Designing a nanobody against a benzoate catabolism regulator

A polar, charged surface is hard to grip, because every group a binder buries must give up water and needs a new partner. This site, on the anaerobic benzoate catabolism transcriptional regulator from Lachnospiraceae, poses that problem across helical segments and a short loop. All structures and binding effects here were computational predictions, with no experimental measurements behind them.

Target (possibly a single domain): MNKKREPYDRIAVGERIRHKRIQLGLSQDELAVRINRATKYCSDIERGMCGMSVETMLAIAKSLDMNLDYMMFGEISETEREWQQKDAMTLIHIIEKAPASQRNYAIRLLKLFIAATGNSPT

Starting nanobody: QVQLVESGGGLAQAGGSLRLSCAASGRTLSNDVVAWFRQPPGKEREFVAAGAGNGGSTYYADSVKGRFTISRDNAKNTVYLQMNSLKPEDTAVYYCAAVSILYTLRPSDFDYWGQGTQVTVSS

Numbering is sequential along each chain and follows no antibody scheme. In the starting model, the nanobody's three binding loops (CDRs) converged on target Asn36. CDR2 also reached target Glu30 and Arg37, while CDR3 met Arg34, Lys62 and Ser63. Every substitution was in the nanobody, and each mutant was built on and compared with the baseline, the best design up to that point.

1. The CDR2 substitution p.Ala52Phe was strongly disfavored by the calculation. Ala52 had rested against target Asn36, whereas the mutant could not be placed reliably on the target. A phenyl ring probably needed more room than this spot offered.

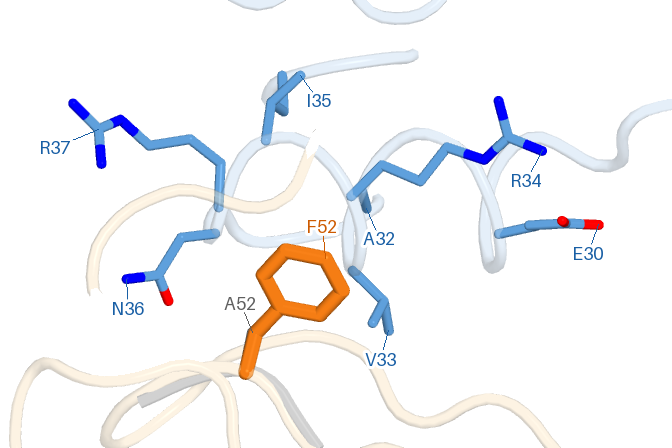
The p.Ala52Phe mutant overlaid on the baseline pose near target Asn36 and Arg37, with the old side chain gray, the new one orange and target residues blue. These views use one predicted model apiece and draw its polar contacts as dashes; a bond that most other predictions lack is treated as absent in the text.

2. With p.Tyr103Asp in CDR3, the design ranked far lower. Tyr103 had lain against target Lys62 and made backbone hydrogen bonds to Arg34 and Ser63. No dependable pose remained. Aspartate might seem a natural partner for lysine, but it probably lacked the ring's packing surface and was costly to strip of water.

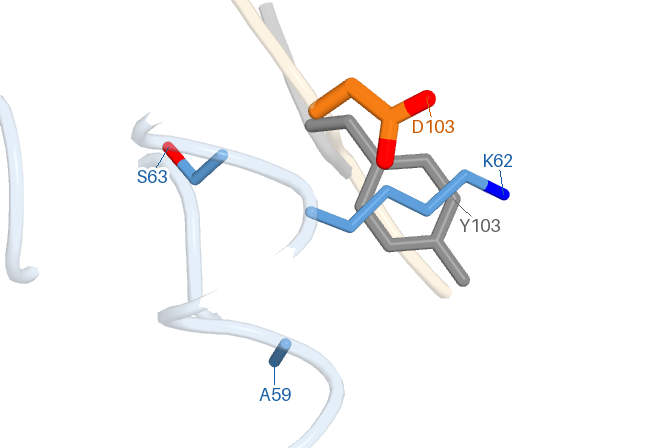
The p.Tyr103Asp substitution beside target Ala59, Lys62 and Ser63.

3. Together, p.Asn54Leu, p.Gly55Ser and p.Thr58His ranked much lower. Asn54 had contacted target Asn36, including through a backbone hydrogen bond, while Gly55 only grazed target Ala38 and Thr58 skimmed Asp29 and Val33. The mutant's placement was uncertain, and no single substitution could be blamed.

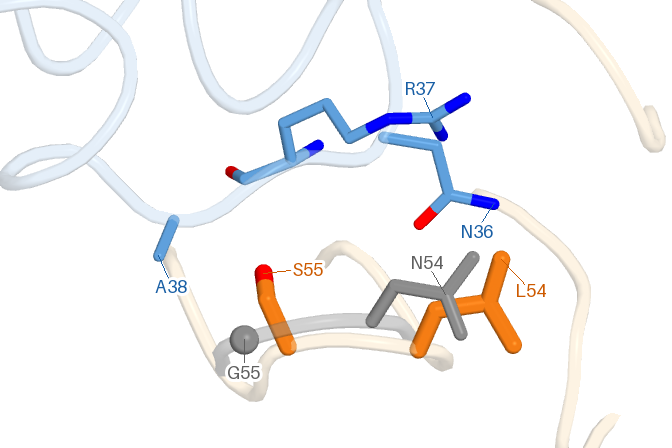
The p.Asn54Leu and p.Gly55Ser substitutions near target Asn36, Arg37 and Ala38.

4. The calculation disfavored p.Tyr103Trp. Tryptophan packed against target Ala59 and Lys62 but lacked tyrosine's backbone hydrogen bonds to Arg34 and Ser63. In CDR2, Asn54 let go of target Asn36, while Ser57 bonded differently to Arg37 and gained a hydrogen bond to Thr39. The larger ring may have shifted the nanobody's seating.

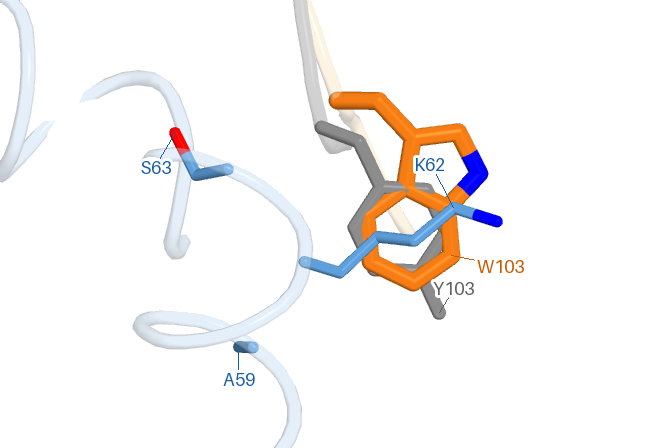
The p.Tyr103Trp substitution with target Ala59, Lys62 and Ser63.

5. The p.Ala52Gly mutant ranked far lower. It removed the methyl group that had touched target Asn36, and no credible complex emerged. Taken with the phenylalanine result, this suggested a snug space that alanine filled, although glycine may also have loosened the loop.

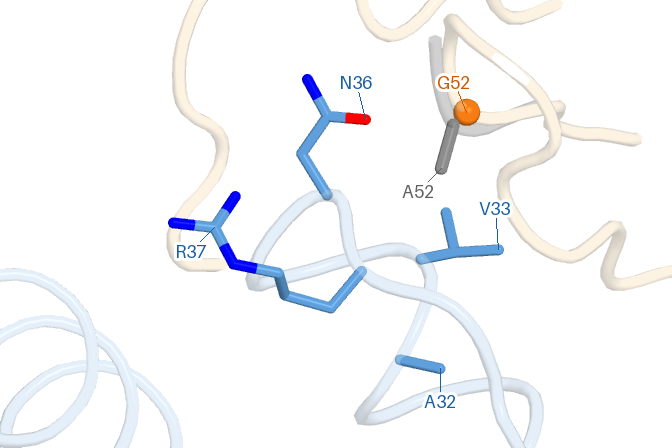
The p.Ala52Gly substitution near target Ala32, Val33, Asn36 and Arg37.

6. In CDR3, p.Leu102Asp was heavily disfavored. Leucine had leaned on target Arg34, but aspartate yielded no trustworthy pose, despite the possibility of a salt bridge. A short, charged side chain may have been hard to accommodate so close to the helix.

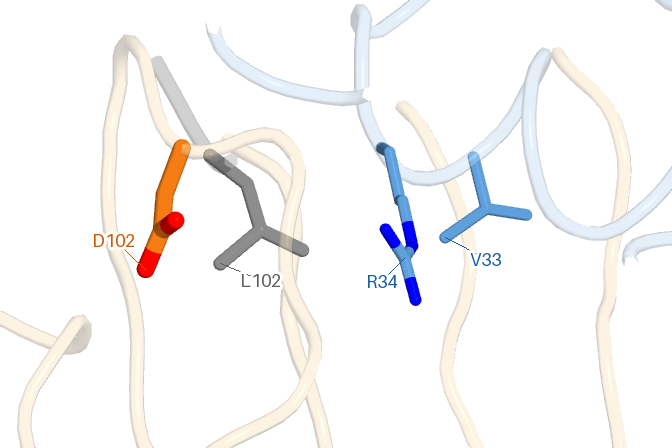
The p.Leu102Asp mutant overlaid on the baseline pose beside target Val33 and Arg34.

7. Introducing p.Tyr103Arg made the design rank lower. Arginine kept the backbone hydrogen bond to target Arg34 and the packing against Lys62, but touched Ser63 without bonding to it. Its long chain seemed a partial replacement for the ring, with a positive charge perhaps unwelcome beside lysine.

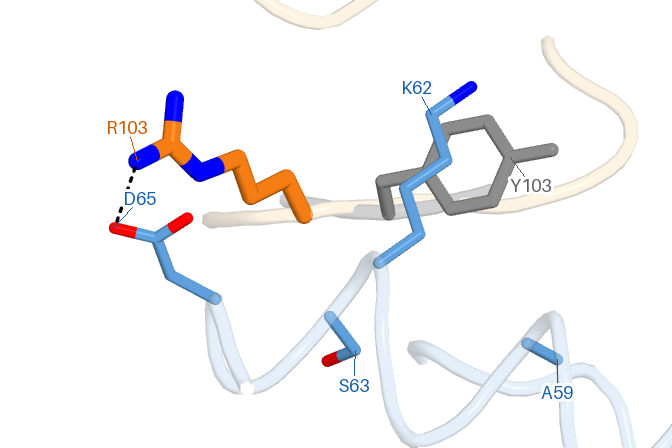
The p.Tyr103Arg substitution among target Ala59, Lys62, Ser63 and Asp65.

8. The combination of p.Ser57Ala, p.Thr58Ile and p.Tyr59His ranked far higher and became the baseline. Ser57 had touched target Ala32 and Ala38 and hydrogen-bonded to the Arg37 backbone. Ala57 instead packed against Ala32 and Thr39 and bonded to Arg37 through its own backbone. His59 kept the hydrogen bond and packing with target Glu30 but lost Val33, and Ile58 stayed peripheral. Nanobody Asn54 lost its hold on target Asn36. Smaller side chains at 57 and 59 may have seated CDR2 better, though no substitution could be credited alone.

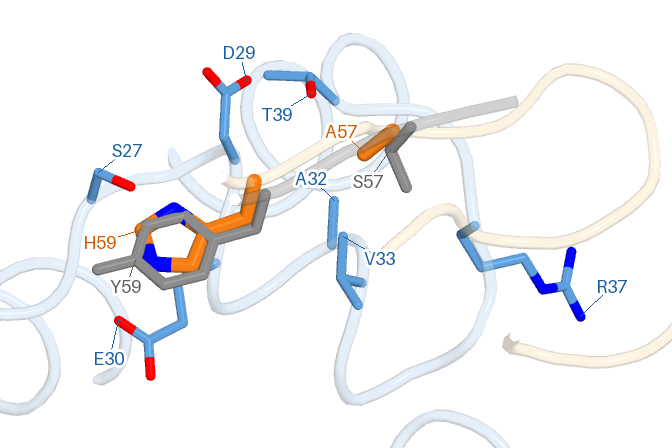
The p.Ser57Ala and p.Tyr59His substitutions near target Glu30, Ala32, Val33, Arg37 and Thr39.

9. A mutant carrying p.Ala57His, p.Ile58His and p.Ser100Gln was strongly disfavored. Ala57 had sat against target Ala32, Arg37 and Thr39, Ile58 at the rim, and Ser100 in a backbone hydrogen bond with target Asn36. The complex could no longer be modelled with confidence. Crowding at 57 or 100 was plausible, but the effects were inseparable.

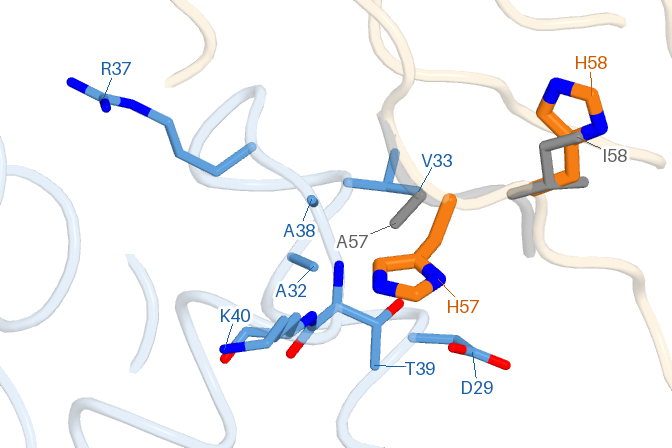
The p.Ala57His and p.Ile58His substitutions overlaid on the baseline pose near target Asp29, Ala32, Arg37 and Thr39.

10. Combining p.Gly56Phe, p.Ala57Trp and p.Ile58His gave a design that ranked much lower. Gly56 had brushed target Arg37 and Ala38, next to the backbone bond made by Ala57. No reliable pose was found, perhaps because the added rings obstructed this close approach, though their individual roles were unresolved.

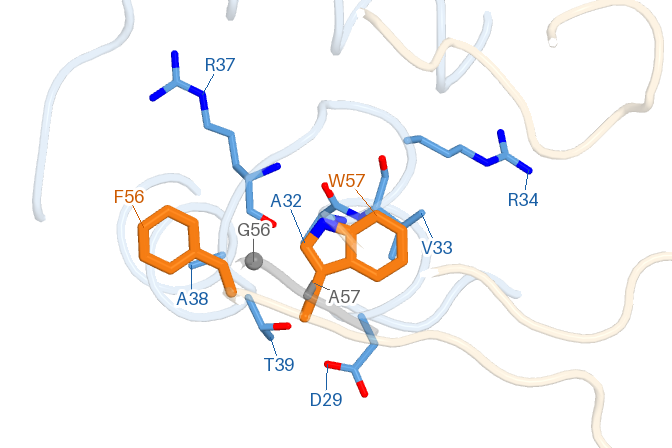
The p.Gly56Phe and p.Ala57Trp substitutions overlaid on the baseline pose near target Ala32, Arg37, Ala38 and Thr39.

11. The calculation sharply disfavored p.His59Lys. Histidine had packed against and hydrogen-bonded to target Glu30, whereas lysine only skimmed Ser27, Glu30 and Val33. Gains elsewhere, with Ala57 touching target Val33 and the Leu102 and Tyr103 backbones bonding to Arg34, did not compensate. A ring holding its polar group in place apparently suited Glu30 better than a flexible positive charge.

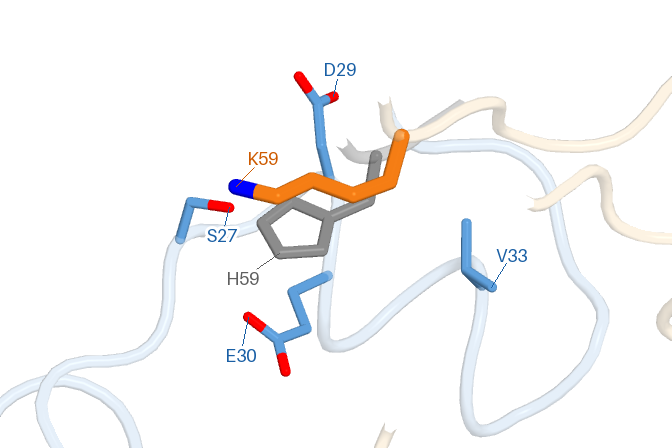
The p.His59Lys substitution near target Ser27, Asp29, Glu30 and Val33.

12. Tried on the current baseline, p.Ala52Phe again ranked far lower. Alanine's contact with target Asn36 gave way to an undetermined pose, suggesting that the altered CDR2 had no more room for a ring here.

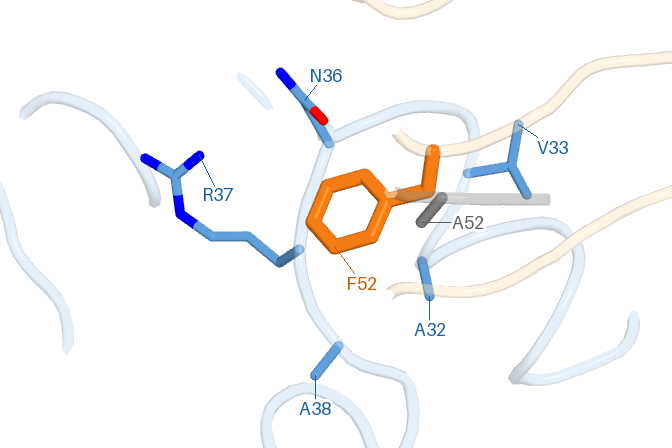
The p.Ala52Phe substitution near target Val33, Asn36 and Arg37.

13. The substitution p.Leu102Gly was favored by the calculation and was carried forward. Leucine's packing against target Arg34 was replaced by a hydrogen bond between the two backbones, and Tyr103 also bonded to the Arg34 backbone. Nanobody Ile101 gained contact with target Ile35 and Ala57 with Asp29, while Leu105 left Glu30. Removing the side chain probably let CDR3 settle closer. Aspartate's earlier result was therefore unlikely to reflect lost leucine packing alone.

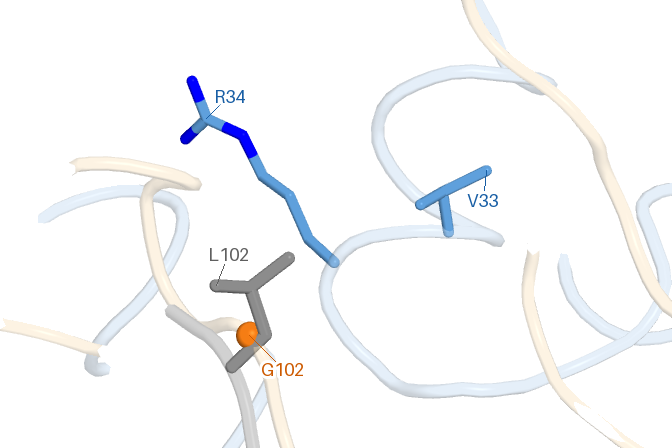
The p.Leu102Gly substitution beside target Val33 and Arg34.

14. With p.Asp32Ser, p.His59Gln and p.Tyr103Glu, the mutant ranked far lower and had no well-defined pose. Nanobody Asp32 had hardly touched target Asn36, but His59 had engaged target Glu30 and Val33, and Tyr103 had engaged target Arg34, Ala59, Lys62 and Ser63. Earlier single substitutions made 59 and 103 the likelier causes, without proving it.

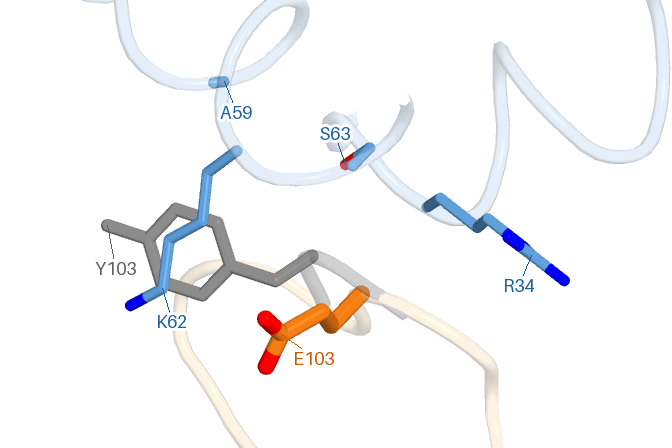
The p.Tyr103Glu substitution with target Arg34, Ala59, Lys62 and Ser63.

15. The set p.Ala50Ser, p.Ile101Lys and p.Leu105Ser was greatly disfavored. Ala50 had lightly touched target Val33, Ile101 had packed against Ile35, and Leu105 against Val33 and Arg34. The mutant could not be positioned convincingly. Making these nonpolar contacts polar probably cost hydrophobic packing, though each substitution's share was unknown.

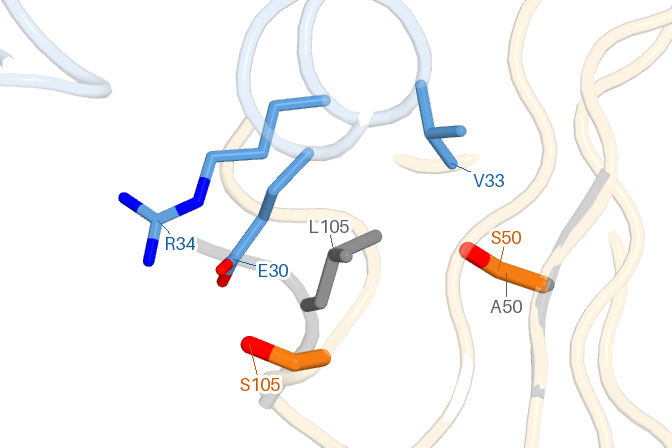
The p.Ala50Ser and p.Leu105Ser substitutions overlaid on the baseline pose near target Glu30, Val33 and Arg34.

The best design was mutant 13, carrying p.Ser57Ala, p.Thr58Ile, p.Tyr59His and p.Leu102Gly. It ranked far higher than the start, and its interface was predicted with confidence.

Final nanobody: QVQLVESGGGLAQAGGSLRLSCAASGRTLSNDVVAWFRQPPGKEREFVAAGAGNGGAIHYADSVKGRFTISRDNAKNTVYLQMNSLKPEDTAVYYCAAVSIGYTLRPSDFDYWGQGTQVTVSS

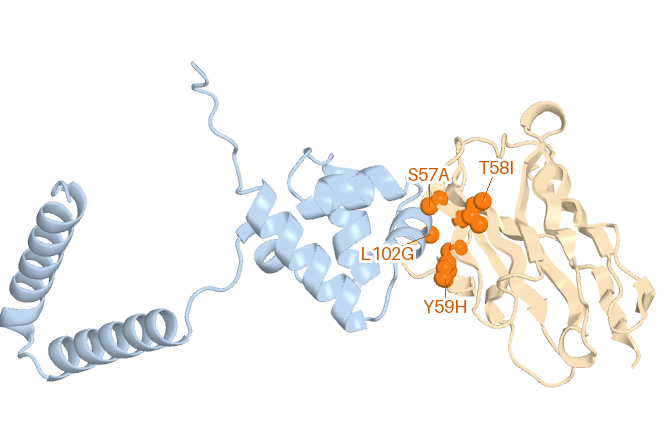
The whole final complex, with the target pale blue, the nanobody pale orange and side chains differing from the start as orange spheres.

Overall, the predictions favored a binder that brought its backbone close to this target. Target Asn36 was held by backbone hydrogen bonds from nanobody Asn31, Gly53 and Ser100, with packing from nanobody Val33 and Ala52. Alanine at 52 was preferred to both a larger and a smaller residue, and glycine at 102 suited the backbone of target Arg34. Tyrosine at 103, beside target Lys62 and Ser63, outranked every replacement tried.

With less direct evidence, the predictions also favored a small residue at 57 by target Arg37, a hydrogen-bonding ring at 59 for Glu30, and nonpolar side chains at 101 and 105 against target Ile35 and Val33. They argued against bulk at 52, probably also at 56 and 57, and against choosing residues by opposite charge alone, as with lysine at 59 or aspartate at 102 or 103.